Shaping a Minibinder for a WYL Domain

How does a small helical protein grip a surface that mixes positive charge, hydroxyl groups and exposed hydrophobic side chains? Charges need counterparts, polar groups need partners to replace the water they lose, and nonpolar patches need a close fit. A site formed by the strands and loops of a WYL domain-containing protein from Methanosarcinaceae poses all these demands together.

Target sequence: MSLEIIKQAITNRNIIRFYYDDKQRIVEPYLIGNTSTGKQSLRAYQIGGYSNSKIPAWKIFTVMNMYDVVLTDDSFSRRPDYNPNDRGMMSILYRVE

Starting binder, 63 residues: NEEELEGMSDDELLELFSKMDEEEFDENTRGLSDKLFRRIMRIFLKAYRERKRREARKKQQNQ

Backbone model:
Amino acid sequence: MSLEIIKQAITNRNIIRFYYDDKQRIVEPYLIGNTSTGKQSLRAYQIGGYSNSKIPAWKIFTVMNMYDVVLTDDSFSRRPDYNPNDRGMMSILYRVE
Amino acid sequence: NEEELEGMSDDELLELFSKMDEEEFDENTRGLSDKLFRRIMRIFLKAYRERKRREARKKQQNQ
Repeated sequence: MSLEIIKQAITNRNIIRFYYDDKQRIVEPYLIGNTSTGKQSLRAYQIGGYSNSKIPAWKIFTVMNMYDVVLTDDSFSRRPDYNPNDRGMMSILYRVE
Repeated sequence: NEEELEGMSDDELLELFSKMDEEEFDENTRGLSDKLFRRIMRIFLKAYRERKRREARKKQQNQ
């Protein structure tokens, strides 16, 4: 189940790889919350894969649309511009501490 | 721009931002003041709660 892999990667600070809109994404996963529209979403720093906009950069992904989520052996360090009190989330379910 | 958004009604803001997907919403709200951002969030939360109450009543009426 994708959510459990994402939670594990947040806990252990591992990079994940997944498909989103049928294109591969490689991200540092930071935070899962519910947005204002009621969708469960991942706040992540995208470091690789496909993007319509500039990368590396902070992105948001709807968890339900994340496909074939894979935990990689690569880890990341907490970024200084990470905001653990993400104002874009109505509720925060899980996050890098 | 923030001045233009501050001049819009709650219904106009809801219509404008409700057409955006999560990525667009995130990009278009990232630079806004906390005051305006909280107003937008309150608008969306109110709309969400009203929809959920309406859905709950429909399920109860169909029992």

All structures here are predicted, and the effect of each substitution is judged from the modelled interface, not from experiment.

At the start, the binder's third helix sets E22 against target T35 and K39, and D26 against target R43 and I60. The following loop and fourth helix gather around target R87, and that helix continues past target S36, T37 and M90. Each variant is compared with the parent sequence, the best design up to that point. Residues are the binder's unless marked as the target's.

Q: What does Q60→S do, near the end of the fourth helix?

A: The modelled interaction is essentially unchanged. Neither glutamine nor serine holds a steady contact with the target here, so the parent sequence stays.

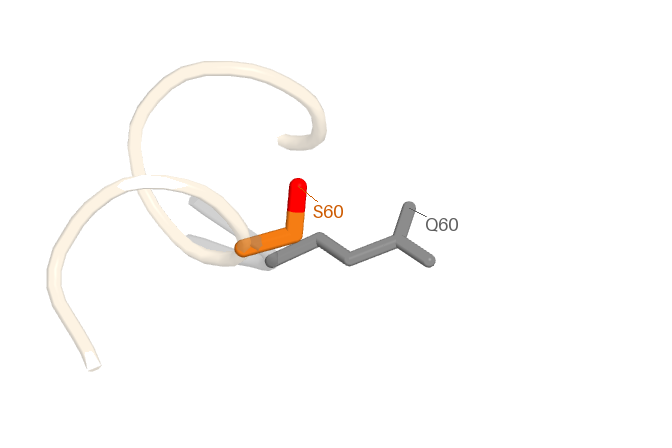
Q60→S, with no target residue near enough to draw; close-ups show the old side chain in gray, the new in orange and target residues in blue. Here and below, any dashes link polar atoms that lie close in one sampled model; some don't hold up in repeat predictions, and the text doesn't count them.

Q: And R38→Y/Q60→V, both in that helix?

A: The modelled interaction gets stronger, and both substitutions are kept. R38 has no steady partner, whereas Y38 rests against target R87. An aromatic ring suits arginine's flat, charged end, and position 60 still touches nothing, so tyrosine is the likelier cause, though it is not tested alone.

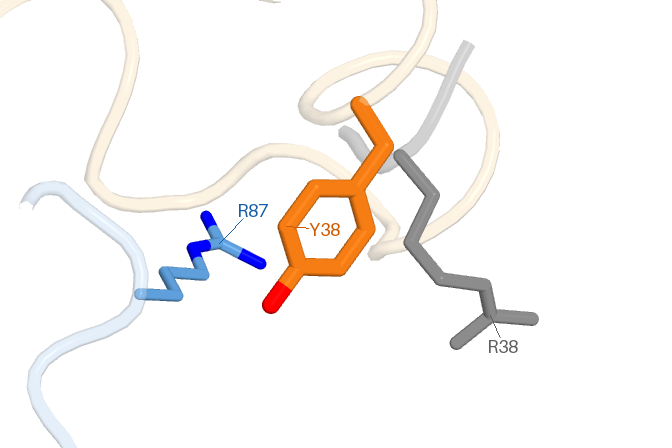
R38→Y beside target R87.

Q: What follows from E22→D/R30→K, in the third helix and the loop after it?

A: This pair strengthens the modelled interaction and enters the parent sequence. E22 hydrogen-bonds to target T35, S41 and T62; the shorter D22 bonds to and nestles against target T35 and T37. K30 keeps the arginine's hydrogen bond to the backbone of target W58 and gives up the one with target R87, but no longer crowds the like charge of target R43.

Elsewhere, E23 loses a salt bridge to target K59, E27 a hydrogen bond to target S53, and F37 its contact with target G88. Better placement may outweigh those losses.

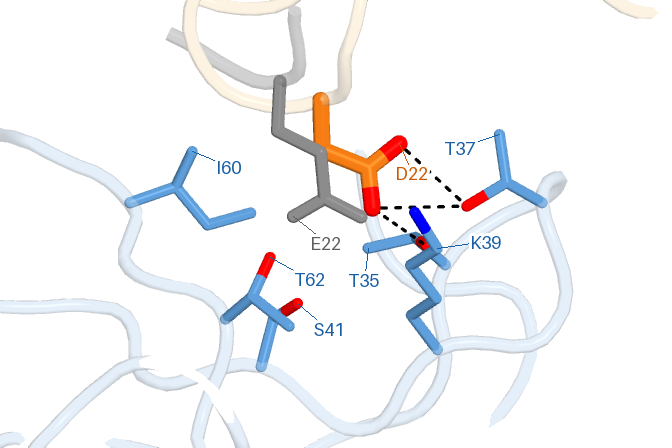
E22→D among target T35, T37, K39, S41, I60 and T62.

Q: How does D26→M/D34→T fare?

A: The modelled interaction becomes far weaker, with no reliable docking arrangement. In the parent, D26 forms a salt bridge with target R43 and leans on target I60, while D34 pairs with target R87. Neutral side chains cannot replace those charge pairs, which probably explains the collapse, although the blame cannot be divided.

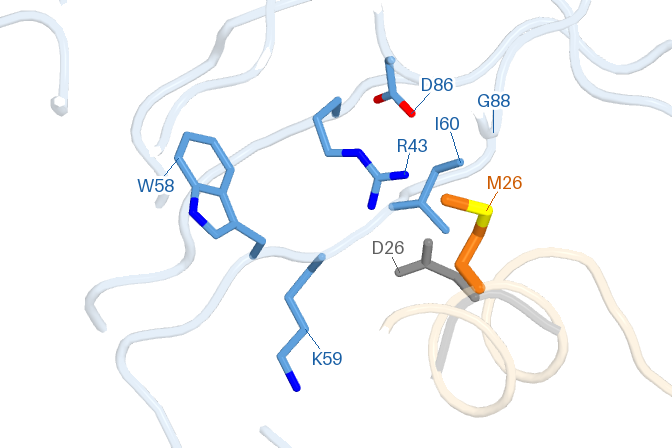
D26→M, overlaid on the parent's pose, near target R43, W58, K59 and I60.

Q: What about L45→K, in the fourth helix?

A: It weakens the modelled interaction and is dropped. L45 has no steady contact in this parent, while K45 reaches target M90. D22 stops packing on target T37 but gains a hydrogen bond to target S41, and K30 and F37 recover their contacts with target R87 and G88, respectively. These mixed changes do not clearly explain the result.

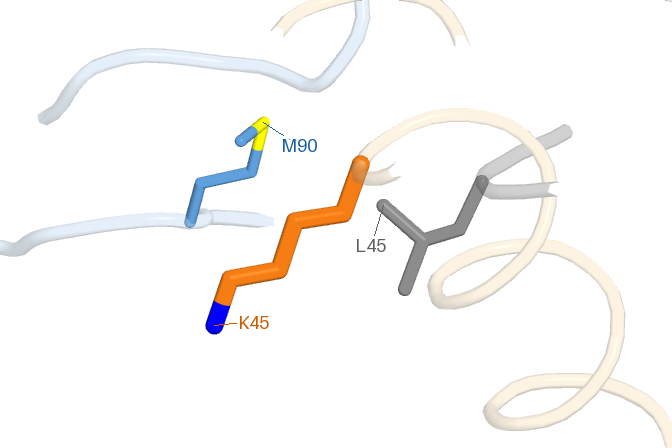
L45→K beside target M90.

Q: Suppose the only substitution is D22→E?

A: The modelled interaction is much weaker, so aspartate stays. E22 still hydrogen-bonds to target T35 and T37, but its packing moves from target T37 to target K39. K30 trades its bond with target W58 for one with target R87, while F37 and L45 pick up target G88 and M90. The charge is the same, so the extra methylene seems to shift how the binder sits.

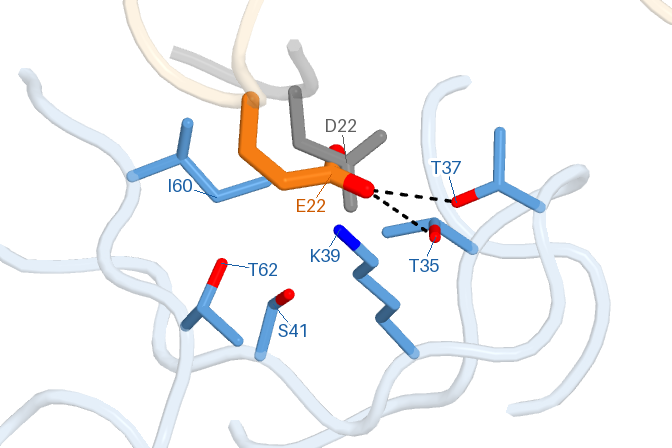
D22→E among target T35, T37, K39, S41, I60 and T62.

Q: What happens with D26→E/K30→D/S33→Y?

A: Predicted binding falls sharply, and the binder finds no dependable position. E26 lengthens the acid that pairs with target R43, D30 reverses the charge of the residue bonded to target W58, and Y33 puts a bulky ring where serine only grazes target R87. Any of these could be responsible.

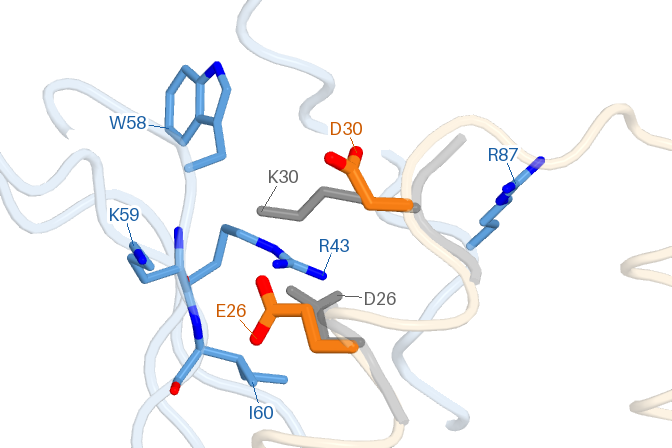
D26→E/K30→D, overlaid on the parent's pose, near target R43, W58, K59, I60 and R87.

Q: And E23→I/K30→L?

A: The modelled interaction gets far weaker, leaving the placement uncertain. E23 lies on target Y20 and I60, close to the like charge of target D21, so isoleucine might seem a reasonable fit. But leucine at 30 has no side-chain donor for the backbone of target W58. That is a plausible cost, though neither substitution is isolated.

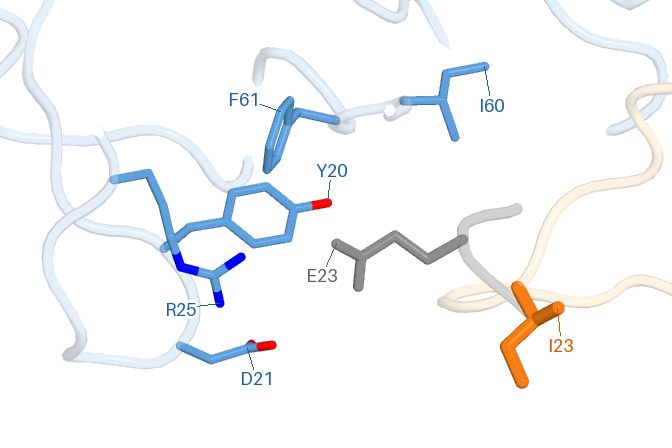
E23→I, overlaid on the parent's pose, near target Y20, D21, R25, I60 and F61.

Q: What does L32→A/D34→E/F37→W do?

A: It greatly weakens the modelled interaction, and no convincing complex forms. All three parent residues meet target R87: L32 through a backbone hydrogen bond, D34 through a salt bridge and F37 through packing. Changing their sizes together may distort the cradle around that arginine, even with the charge preserved.

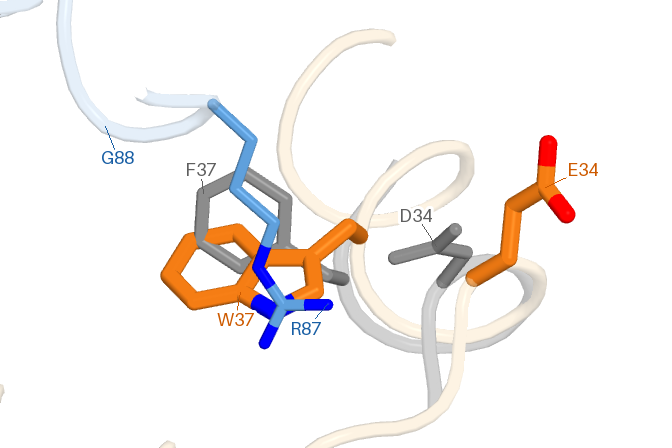
F37→W/D34→E, overlaid on the parent's pose, beside target R87 and G88.

Q: How about L32→I/F37→I?

A: The modelled interaction is far weaker, without a trustworthy pose. Both positions remain hydrophobic, but isoleucine branches close to the backbone. That could disturb the loop's hydrogen bond to target R87, and I37 offers the arginine no flat ring.

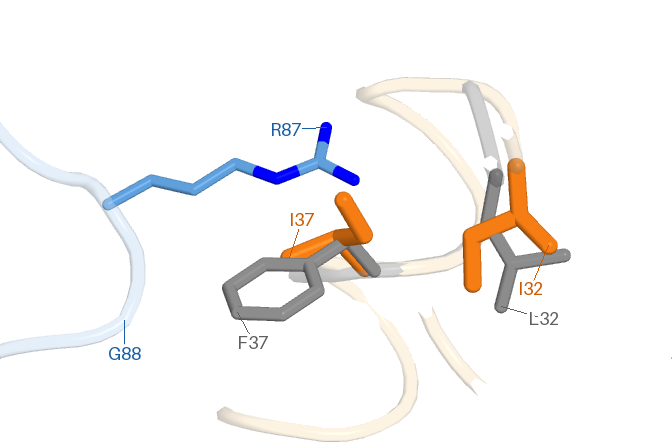
F37→I/L32→I, overlaid on the parent's pose, beside target R87 and G88.

Q: What comes of F37→W/Y38→Q?

A: A large loss of predicted binding follows, and the docking is unresolved. F37 packs against target R87, which Y38 now only brushes. Tryptophan may be too large for the space, or the tyrosine may matter more than its light touch suggests.

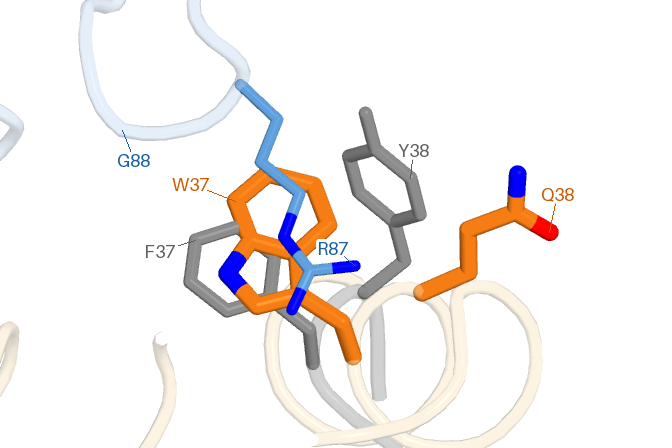
F37→W/Y38→Q beside target R87 and G88.

Q: What about M41→Q/R42→K/V60→Q, along the fourth helix?

A: The modelled interaction weakens, and the parent sequence stands. Q41 keeps methionine's contact with target M90 and adds a hydrogen bond to the backbone of target R87, while positions 42 and 60 remain out of contact. K30, F37 and L45 gain contacts with target R87, G88 and M90, respectively, but D22 stops packing on target T37. That loss also accompanies L45→K and D22→E, a suggestive pattern that does not establish a cause.

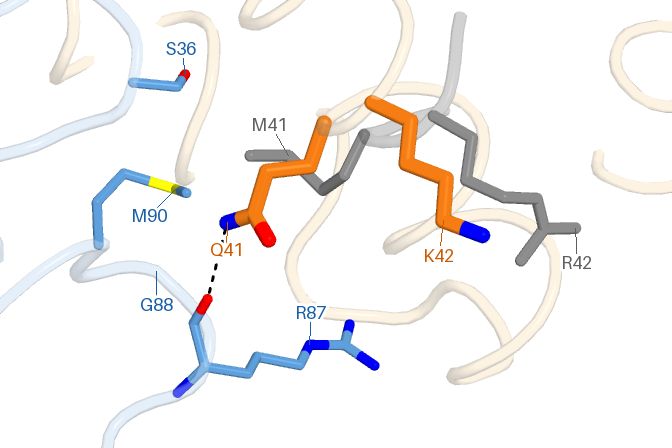
M41→Q/R42→K near target S36, R87, G88 and M90.

Q: How does E23→M/F37→E turn out?

A: The modelled interaction is much weaker, with no well-defined arrangement. Methionine replaces the acid lying on target Y20 and I60, and glutamate replaces the ring against target R87. An opposite charge might attract arginine, but it probably cannot reproduce phenylalanine's broad packing surface. Position 23 may share the blame.

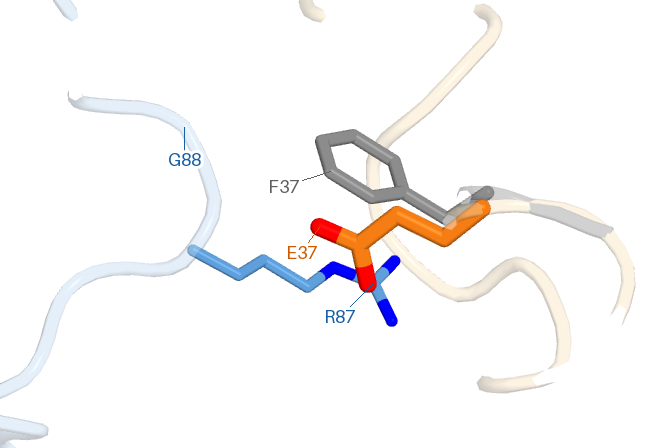
F37→E, overlaid on the parent's pose, beside target R87 and G88.

Q: And D22→E/F37→W?

A: Predicted binding drops steeply, and the binder's position is uncertain. The substitutions enlarge the residues fitted against target T35 and T37 and against target R87. D22→E is very costly by itself, so this says little about tryptophan.

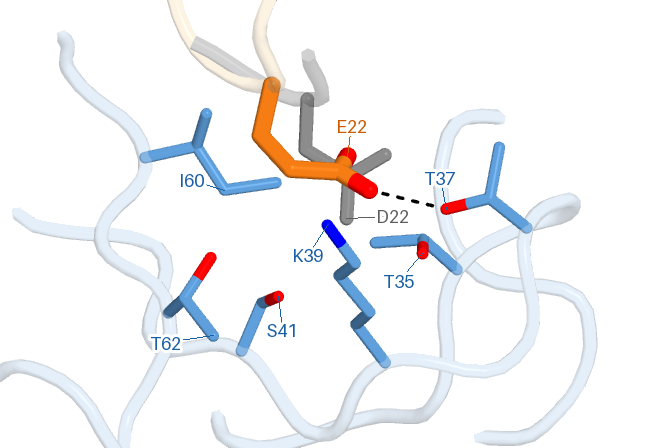
D22→E among target T35, T37, K39, S41, I60 and T62.

Q: What does M41→Q/F44→H/L45→K do?

A: The modelled interaction gets stronger, and all three are carried forward. Q41 again bonds to the backbone of target R87 and keeps the contact with target M90. H44 lightly touches target S36 and T37, where F44 only skims target S36. K45, replacing a leucine with no steady partner, lies against target S36. Further along, Y48 now packs on target T37 and hydrogen-bonds to its backbone.

A more polar helix face may suit this hydroxyl-bearing target loop. Q41 and K45 each appear in earlier variants with weaker predicted binding, so context matters, and histidine is never tested alone.

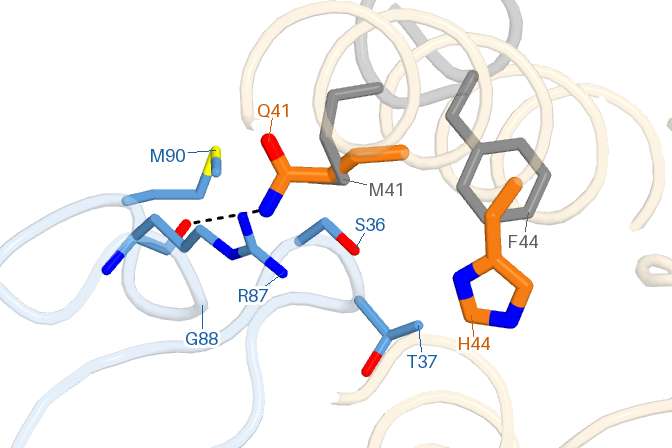
M41→Q/F44→H near target S36, T37, R87, G88 and M90.

Q: What about S18→G, in the second helix?

A: It strengthens the modelled interaction and is kept. Neither residue steadily touches the target. Y48 gains packing on target K39 but loses its hydrogen bond to target T37, and Q41 leaves target M90. Glycine may let the helices settle differently, but the contacts offer no direct explanation.

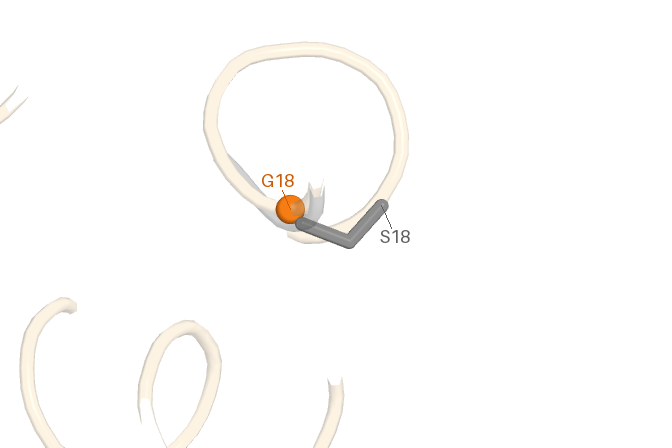
S18→G, with no target residue near enough to draw.

Q: And R57→L/Q61→N, toward the end of the fourth helix?

A: The modelled interaction stays about level, and the parent sequence is retained. Neither position makes a steady target contact before or after.

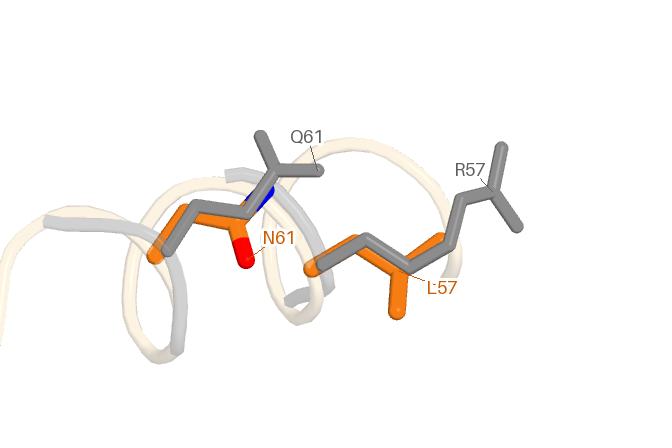
R57→L/Q61→N, with no target residue near enough to draw.

The best design carries S18→G/E22→D/R30→K/R38→Y/M41→Q/F44→H/L45→K/Q60→V. Its interface is confidently predicted, and its modelled interaction is far stronger than that of the start.

Final binder: NEEELEGMSDDELLELFGKMDDEEFDENTKGLSDKLFYRIQRIHKKAYRERKRREARKKVQNQ

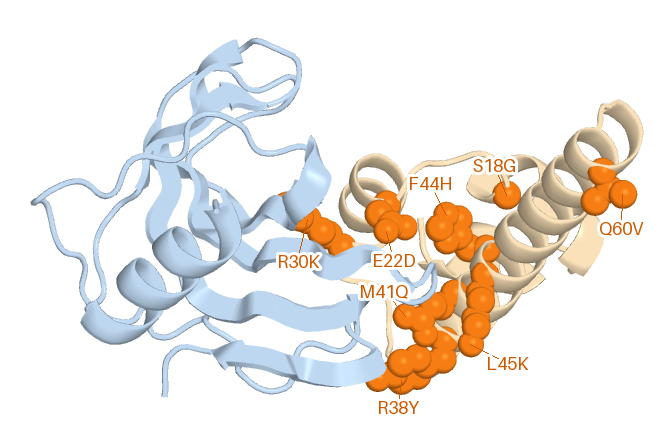
The final complex, with the target in pale blue, the binder in pale orange and side chains that differ from the start as orange spheres.

What, then, does this target want? The predictions favor enclosing target R87 with an aspartate at 34, aromatic rings at 37 and 38, backbone hydrogen bonds from T29 and L32, and Q41 reaching the arginine's backbone. Across the strands, they favor a short acid at 22 for target T35 and T37, glutamate at 23 packing on target I60 and hydrogen-bonding to target Y20, aspartate at 26 for target R43, and lysine at 30 for the backbone of target W58.

Beside target S36 and T37, the predictions favor Q41, H44 and K45 as a set, with Y48 lying on target T37 and K39. Glycine at 18 appears to help indirectly, while the binder's tail seems to matter little. They argue against lengthening D22 or introducing K45 alone. They also discourage removing the acids that pair with the target's arginines, or replacing K30 or F37, though that evidence comes from combined substitutions.